The starting design was a 73-residue minibinder modelled against a RimI-like ribosomal protein S18 acetylase from Nocardiopsaceae. It met the target through its second helix, fourth helix and C-terminal tail.

Target: MTTVRPARSDDARAMSEIFHAAAAVGWAHFLPGGELAAEPLRPEVYAAALRAPEVTVFAAEHGGRVVGFAVTRESQDGDADRGVAELHMLYVHPDAWGGGAARLLMAQALAHFRSGGYAEATLWTAVDNHRPRAFYERHGWVPDGTRRSKTRFGVTFTELRYRTAP

Starting binder: SVDDEVDALLEELAARGGSDPDLFFRLSQALARASDSIEERAERLAARSERPEAILRIYREARDFEDGPGHFV

This is the structural model for those sequences.
Amino acid sequence: MTTVRPARSDDARAMSEIFHAAAAVGWAHFLPGGELAAEPLRPEVYAAALRAPEVTVFAAEHGGRVVGFAVTRESQDGDADRGVAELHMLYVHPDAWGGGAARLLMAQALAHFRSGGYAEATLWTAVDNHRPRAFYERHGWVPDGTRRSKTRFGVTFTELRYRTAP
Amino acid sequence: SVDDEVDALLEELAARGGSDPDLFFRLSQALARASDSIEERAERLAARSERPEAILRIYREARDFEDGPGHFV
């Protein structure tokens, strides 16, 4: 059974491992797979995220192991009023894809936004990130027409912003 | 401004040898919000810095670190 809880400081390594595994599989069709695979783990940076007061992090557990996480915060987009939250990160280890962890993490993030009084939530994702985009659309997120450019590993790609009412 | 915050974080990290994970996390979060000209701005900052190679290395590491929401499920 998969459950969701607030993340703890000792989840940092699992978060770094989950991100690395998910990115290596999920971004390989639009970013260089060799450079994705070669990225070092950064558990100390995830530990810093867990200490940061501006973010709230949830972990998904299955069989006593952390299999996914979500990072939430207030939107910092230049056009955001103070009632806008951001789903900043949502990752599930590829071995756990399709097992319900992302749905549970999404539900927890949206409940967190409702309890915080946020009228809207946003997220950014790459245009070519087809699997997560399908997931967001199934869960009530809609592209809001806003786009931006990002560069990673020398590759420039487009992100679009999605929006929902939590 | 966000771009001023990036400049300040780059300078502080460079002065500390680039290994402070709390500052690095803050830098990655600021880069997610930075203007489209932030790379050119970081290059100008490096050009006037006592530690130009450190500025550019730290900028590139933080830029390439995942800082975006919701990519894989």
């Amino acid at each position: 059974m998969t459950t969701v809880r607030p993340a703890r400081s000792d989840d940092a390594r699992a978060m770094s491992e989950i991100f690395h595994a998910a990115a290596a599989v999920g971004w390989a069709h639009f970013l260089p797979g060799g450079e994705l695979a070669a990225e070092p783990l950064r558990p100390e940076v995830y530990a810093a995220a867990l200490r940061a007061p501006e973010v709230t992090v949830f972990a998904a557990e299955h069989g006593g192991r952390v299999v996914g996480f979500a990072v939430t915060r207030e939107s910092q987009d230049g056009d955001a009023d103070r009632g806008v939250a951001e789903l900043h990160m949502l990752y599930v280890h590829p071995d756990a894809w399709g097992g319900g962890a992302a749905r549970l993490l999404m539900a927890q993030a949206l409940a967190h936004f409702r309890s915080g009084g946020y009228a809207e939530a946003t997220l950014w994702t790459a245009v070519d990130n087809h699997r997560p985009r399908a997931f967001y659309e199934r869960h009530g997120w809609v592209p809001d027409g806003t786009r931006r450019s990002k560069t990673r590993f020398g590759v420039t790609f487009t992100e679009l912003r999605y929006r929902t009412a939590p | 401004s966000v771009d001023d915050e990036v400049d300040a974080l780059l300078e502080e990290l460079a002065a500390r040898g680039g290994s402070d994970p709390d500052l690095f996390f803050r830098l990655s979060q600021a880069l997610a919000r930075a203007s489209d000209s932030i790379e050119e701005r970081a290059e100008r900052l490096a050009a006037r810095s006592e530690r130009p190679e450190a500025i550019l290395r730290i900028y590139r590491e933080a830029r390439d670190f995942e800082d975006g929401p919701g990519h894989f499920v």

On the second helix, the binder's Phe24 and Phe25 covered a target patch around Val45, while Asp22 paired with target Arg51. The fourth helix placed Phe65 beside that patch, and the tail reached toward target Trp27, Leu90 and Tyr91. All structures and outcomes here were computed by structure prediction, with nothing measured in the laboratory.

## Design 1: Phe24Glu, Asp64Gly, Phe72Trp

The binder's Phe24 lay against target Arg42 and Val45, Asp64 hydrogen-bonded to the target's Phe153 backbone, and Phe72 sat among target residues including Trp27 and Tyr91. Editing all three was predicted to be strongly deleterious, and no reliable placement emerged. Charge on a nonpolar patch, a helix-loosening glycine or an oversized tail residue could each have been responsible.

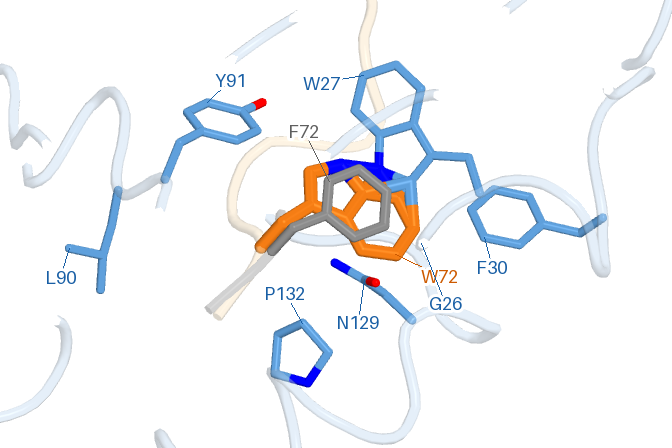
Phe72Trp near target Trp27, Leu90 and Tyr91, with the old side chain gray, the new one orange and target residues blue. Here and below, any dashes link polar atoms that lie close in one sampled model; the text follows the consensus of the predictions, so the two can differ.

## Design 2: Asp64Ser, Glu66Asp

These fourth-helix edits shortened Asp64, beside target Phe153, and Glu66, against target Phe19 and Trp27. The pair was predicted to be deleterious. Ser64 made a backbone hydrogen bond with target Arg152, and Asp66 bonded to target His88, which the binder's Gln29 let go. The shorter side chains may have traded away more useful contacts than they gained.

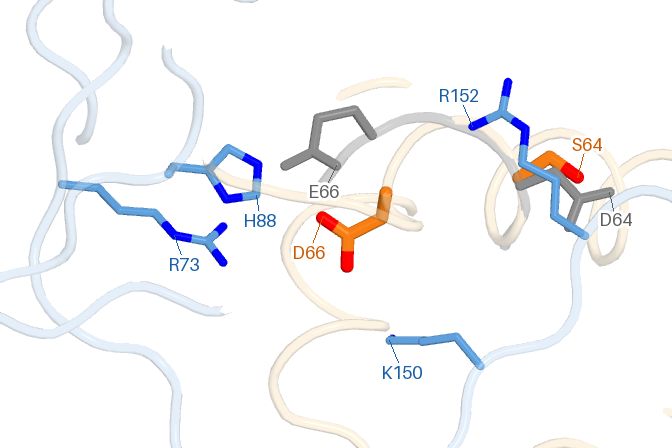
Glu66Asp and Asp64Ser with target Arg73, His88, Lys150 and Arg152, the old binder overlaid on the new pose.

## Design 3: Leu31Asn

Leu31, on the binder's second helix, only grazed target Lys150. Asparagine there was predicted to be deleterious and left the binding mode uncertain. So slight a contact explains little; leucine, the better helix former, may have supported the binder's own fold.

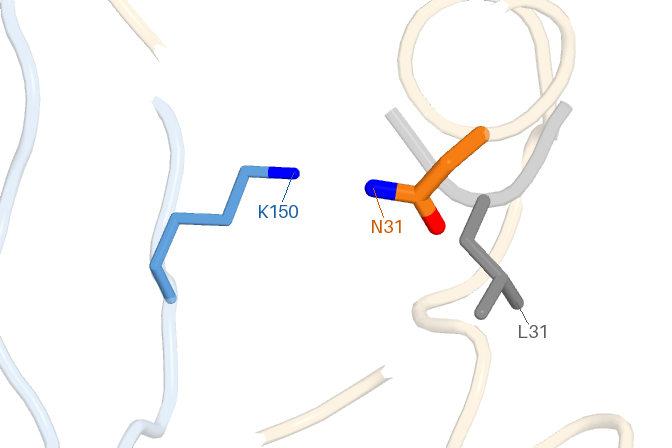
Leu31Asn beside target Lys150.

## Design 4: Arg63Trp

The binder's Arg63, on the fourth helix, shared a backbone hydrogen bond with target Arg152. A strongly deleterious effect was predicted for tryptophan, with no dependable pose. Its rigid ring may have been hard to accommodate where a flexible, charged chain had been.

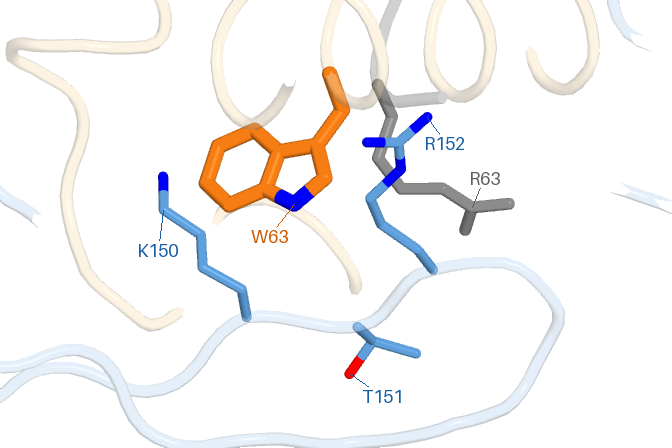
Arg63Trp near target Lys150, Thr151 and Arg152.

## Design 5: Phe72Val, Val73Ile

At the binder's tip, Phe72 contacted target Ala22, Gly26, Trp27, Tyr91 and Asn129, and Val73 contacted target Leu90, Ala102 and Phe135. The edits were predicted to be beneficial, and this became the working design. Val72 merely brushed target Leu90 and Pro132, and Ile73 brushed target Trp97, Ala102 and Arg131. These light contacts do not explain the gain, though shedding the ring may have given the tail room to settle.

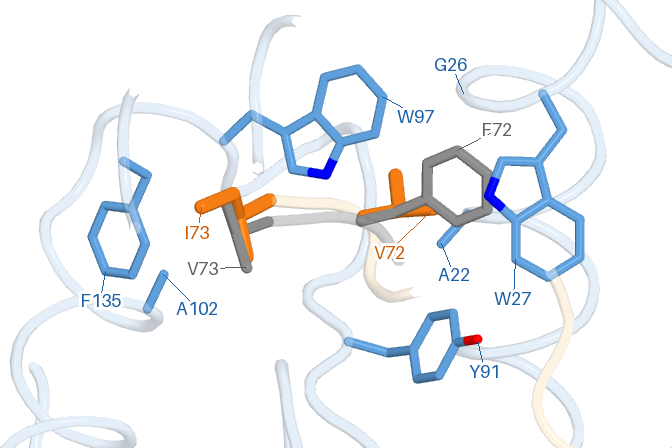
Phe72Val and Val73Ile among target Ala22, Trp27, Tyr91, Trp97 and Phe135.

## Design 6: Gly68Gln

Gly68, early in the binder's tail, was in faint contact with target Tyr91, Arg152 and Glu159. Glutamine was predicted to be strongly beneficial and was carried forward. It rested against target Trp27, while the binder's Glu66 gained a salt bridge to target Arg73 and Phe25 reached target Val55. Some second-helix hydrogen bonds were lost. Replacing glycine probably both steadied the tail and supplied a side chain to cover the tryptophan.

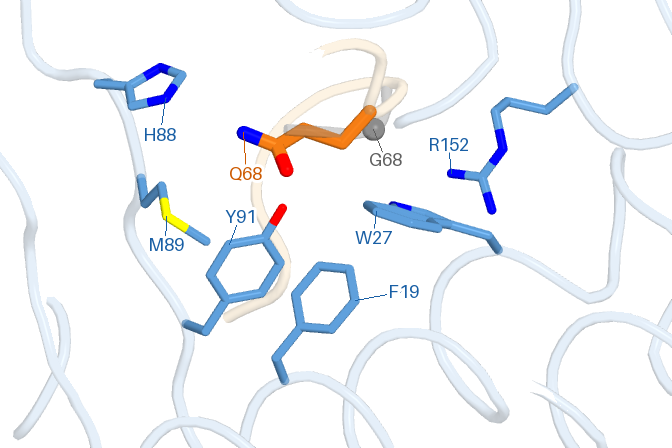
Gly68Gln with target Phe19, Trp27, Tyr91 and Arg152.

## Design 7: Phe25Ile

In the working design, Phe25 spanned target Ala48, Ala49, Ala52 and Val55. Isoleucine was predicted to be strongly deleterious. It touched target Val45, Ala48 and Ala49 but missed Ala52 and Val55, and the binder's Gln29 and Arg33 lost hydrogen bonds to target Arg73 and Gln76. This surface of small side chains apparently needed the ring's reach.

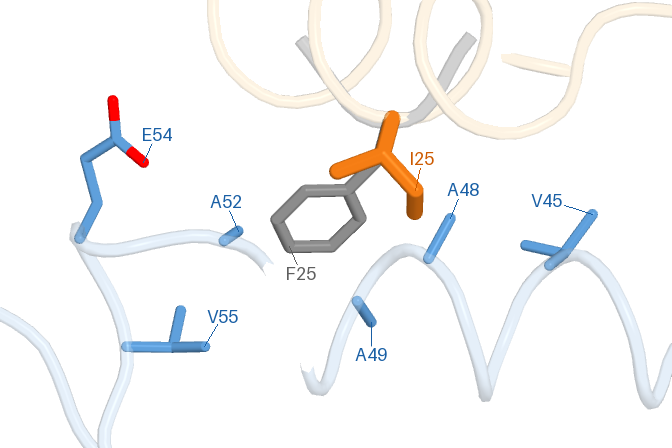
Phe25Ile against target Val45, Ala48, Ala49, Ala52 and Val55.

## Design 8: Glu40Ala

Glu40, on the binder's third helix, had no lasting contact with the target. The prediction for alanine was deleterious. It too stayed clear of the target, so the interface offers no explanation; an effect on the binder's fold or charge is possible.

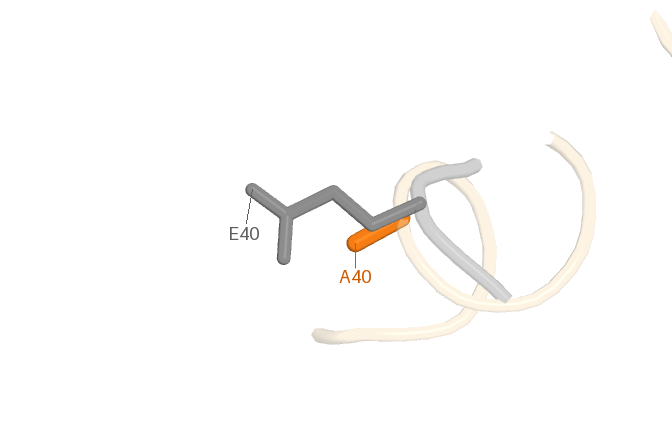
Glu40Ala, with no target residue close enough to draw.

## Design 9: Val6Ile, Glu12Gln, Ala42Val

The binder's Val6 and Glu12, on the first helix, and Ala42, on the third, all lay away from the interface. Together the edits were predicted to be beneficial, and all three entered the working design. None of the new residues engaged the target. Better internal packing or one less negative charge might have helped, but no edit can be singled out.

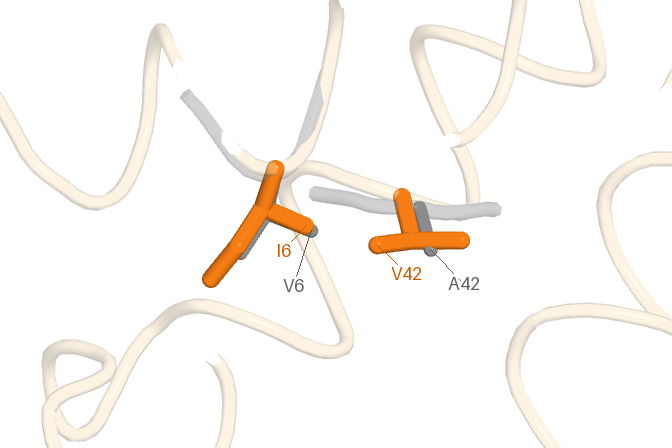
Val6Ile and Ala42Val, with no target residue near enough to show.

## Design 10: Phe24Leu, Gln68Val, His71Leu

The binder's Phe24 touched target Val45, and Gln68 touched target Phe19 and Trp27. His71 by now nestled among target Met89, Leu90 and Leu123, hydrogen-bonding to target Tyr136 and to the backbone of target Leu87 and His88. This combination was predicted to be strongly deleterious, and the binder could not be placed with confidence. Leucine cannot make histidine's side-chain hydrogen bonds, a plausible cause, although the other edits may have contributed.

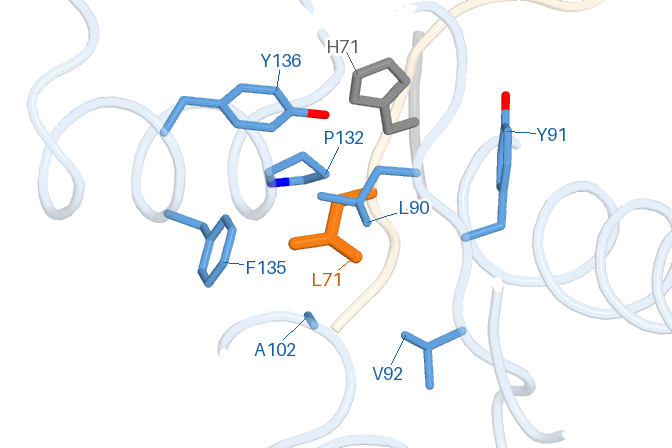
His71Leu near target Leu90, Tyr91, Phe135 and Tyr136.

## Design 11: Asp64Leu

The binder's Asp64 now lay along target Arg152 and formed a salt bridge with it. On its own, leucine was predicted to be strongly deleterious. It still touched the arginine but could not pair with its charge, suggesting that the carboxylate mattered. Glycine and serine had also removed that group, though in an earlier background and alongside other edits.

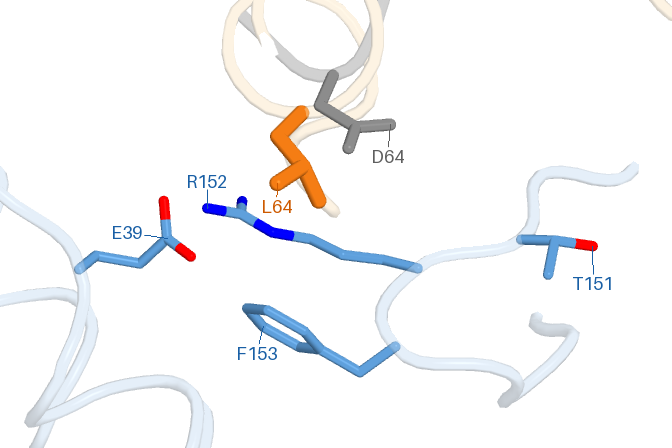
Asp64Leu with target Glu39, Arg152 and Phe153.

## Design 12: Phe25Val, Ile73Val

The binder's Phe25 covered the target's alanine-rich patch, while Ile73 sat against target Leu90, Ala102, Pro132 and Phe135. Shrinking both was predicted to be strongly deleterious. Val73 kept the same partners, but Val25 reached only target Ala48 and Ala49, and the binder's Gln29 again lost target Arg73. The resemblance to Phe25Ile points to position 25 as the likelier cause.

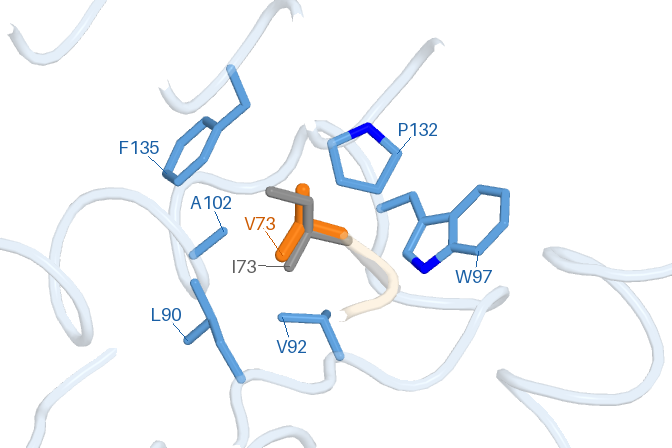
Ile73Val among target Leu90, Ala102, Pro132 and Phe135.

## Design 13: Phe65Leu

From the binder's fourth helix, Phe65 pressed against target Val45 and Tyr46. The predicted effect of leucine was strongly deleterious. It lost the tyrosine and only skimmed the valine, so hydrophobicity without the ring's size and shape seemed insufficient.

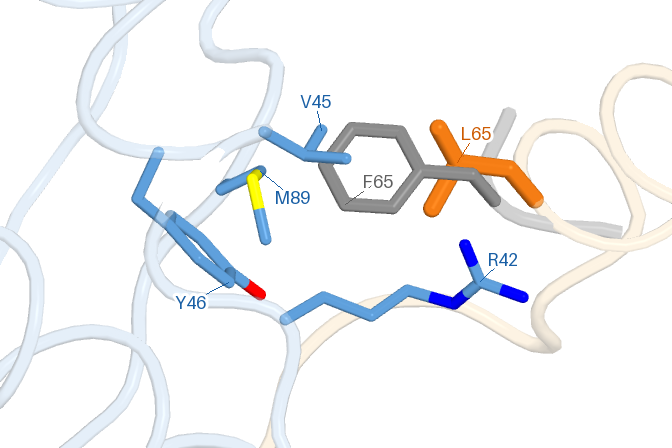
Phe65Leu beside target Arg42, Val45, Tyr46 and Met89.

## Design 14: Phe24Arg, Gln29Asn

On the binder's second helix, Phe24 contacted target Val45 and Gln29 hydrogen-bonded to target Arg73. These edits were predicted to be strongly deleterious, yielding no trustworthy pose. Arginine may have suited the nonpolar contact poorly, especially near target Arg42, and asparagine may have been too short to bond.

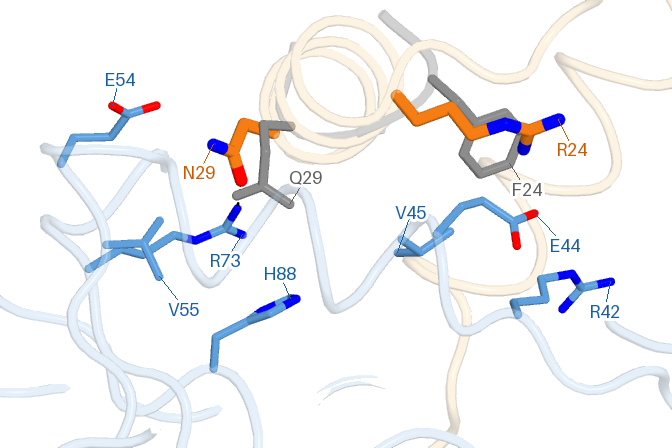
Gln29Asn and Phe24Arg with target Arg42, Val45, Arg73 and His88.

## Design 15: Asp22Ala, Glu61Ile

The binder's Asp22 formed a salt bridge with target Arg51, whereas Glu61, on the fourth helix, just reached target Arg42. Replacing both acids was predicted to be strongly deleterious. Ala22 lost contact, and Ile61 settled against target Glu44 and Val45. The binder's Pro21 left target Glu44, Phe25 slid off target Ala48 and Ala49, and Asp64 approached the like-charged target Glu39. Either the lost bridge or the new hydrophobic contact could have shifted the helices.

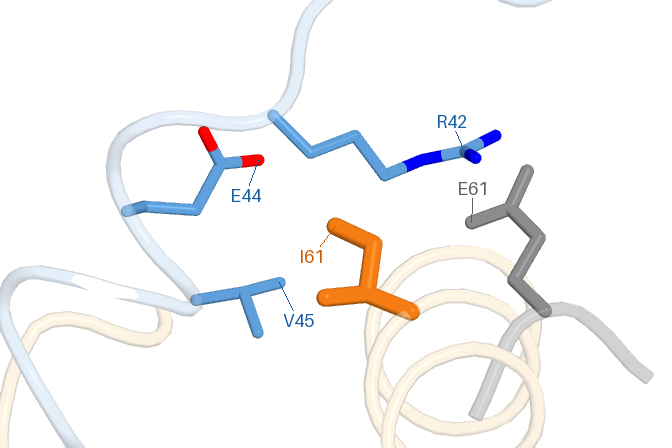
Glu61Ile near target Arg42, Glu44 and Val45.

## Design 16: Glu66Arg, Val72Ala

The binder's Glu66 paired with target Arg73. Val72 was by now enclosed by target Ala22, Gly26, Trp27, Tyr91 and Trp97, with backbone hydrogen bonds to target Leu90 and Val92. The two edits were predicted to be deleterious. Arg66 lost the salt bridge and sat near the positive target Lys150, while Ala72 kept the backbone bonds but lost the glycine and both tryptophans. Repulsion and an underfilled pocket may both have counted.

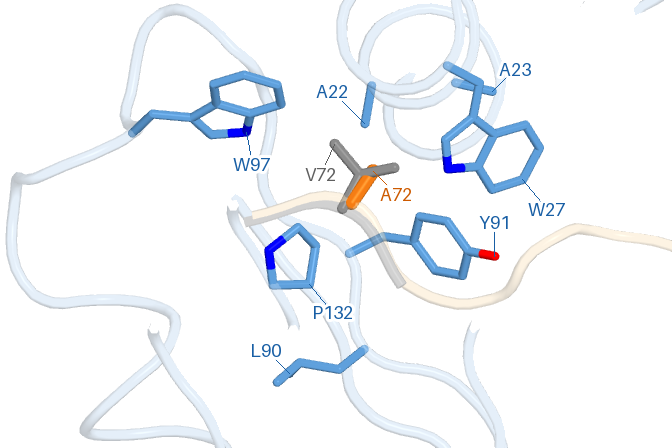
Val72Ala among target Ala22, Trp27, Leu90, Tyr91 and Trp97.

## The final design and the target's preferences

Design 9 was the best overall, carrying Val6Ile, Glu12Gln, Ala42Val, Gly68Gln, Phe72Val and Val73Ile. It was predicted to be a large improvement on the start, with a confidently modelled interface.

Final binder: SVDDEIDALLEQLAARGGSDPDLFFRLSQALARASDSIEERVERLAARSERPEAILRIYREARDFEDQPGHVI

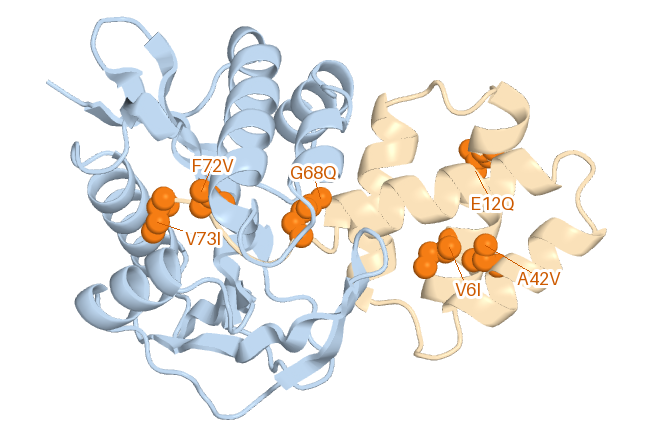
The final complex, with the target pale blue, the binder pale orange and side chains that differ from the start as orange spheres.

The predictions favor phenylalanine at binder positions 25 and 65, covering the target surface from Val45 to Val55. They also favor acids facing the target's basic residues, most clearly binder Asp64 at target Arg152. Binder Asp22 at target Arg51, Glu66 at target Arg73 and Phe24 at target Val45 look useful too, but were only changed in combination.

In the binder's tail, the models favor glutamine at 68 against target Trp27 and, less certainly, histidine at 71 for its enclosed hydrogen bonds, valine at 72 and a branched hydrophobic residue at 73. They argue against smaller aliphatic replacements for the interface rings, removing or reversing the paired charges, tryptophan at 63, and assuming that peripheral binder residues such as Leu31 and Glu40 are free to change.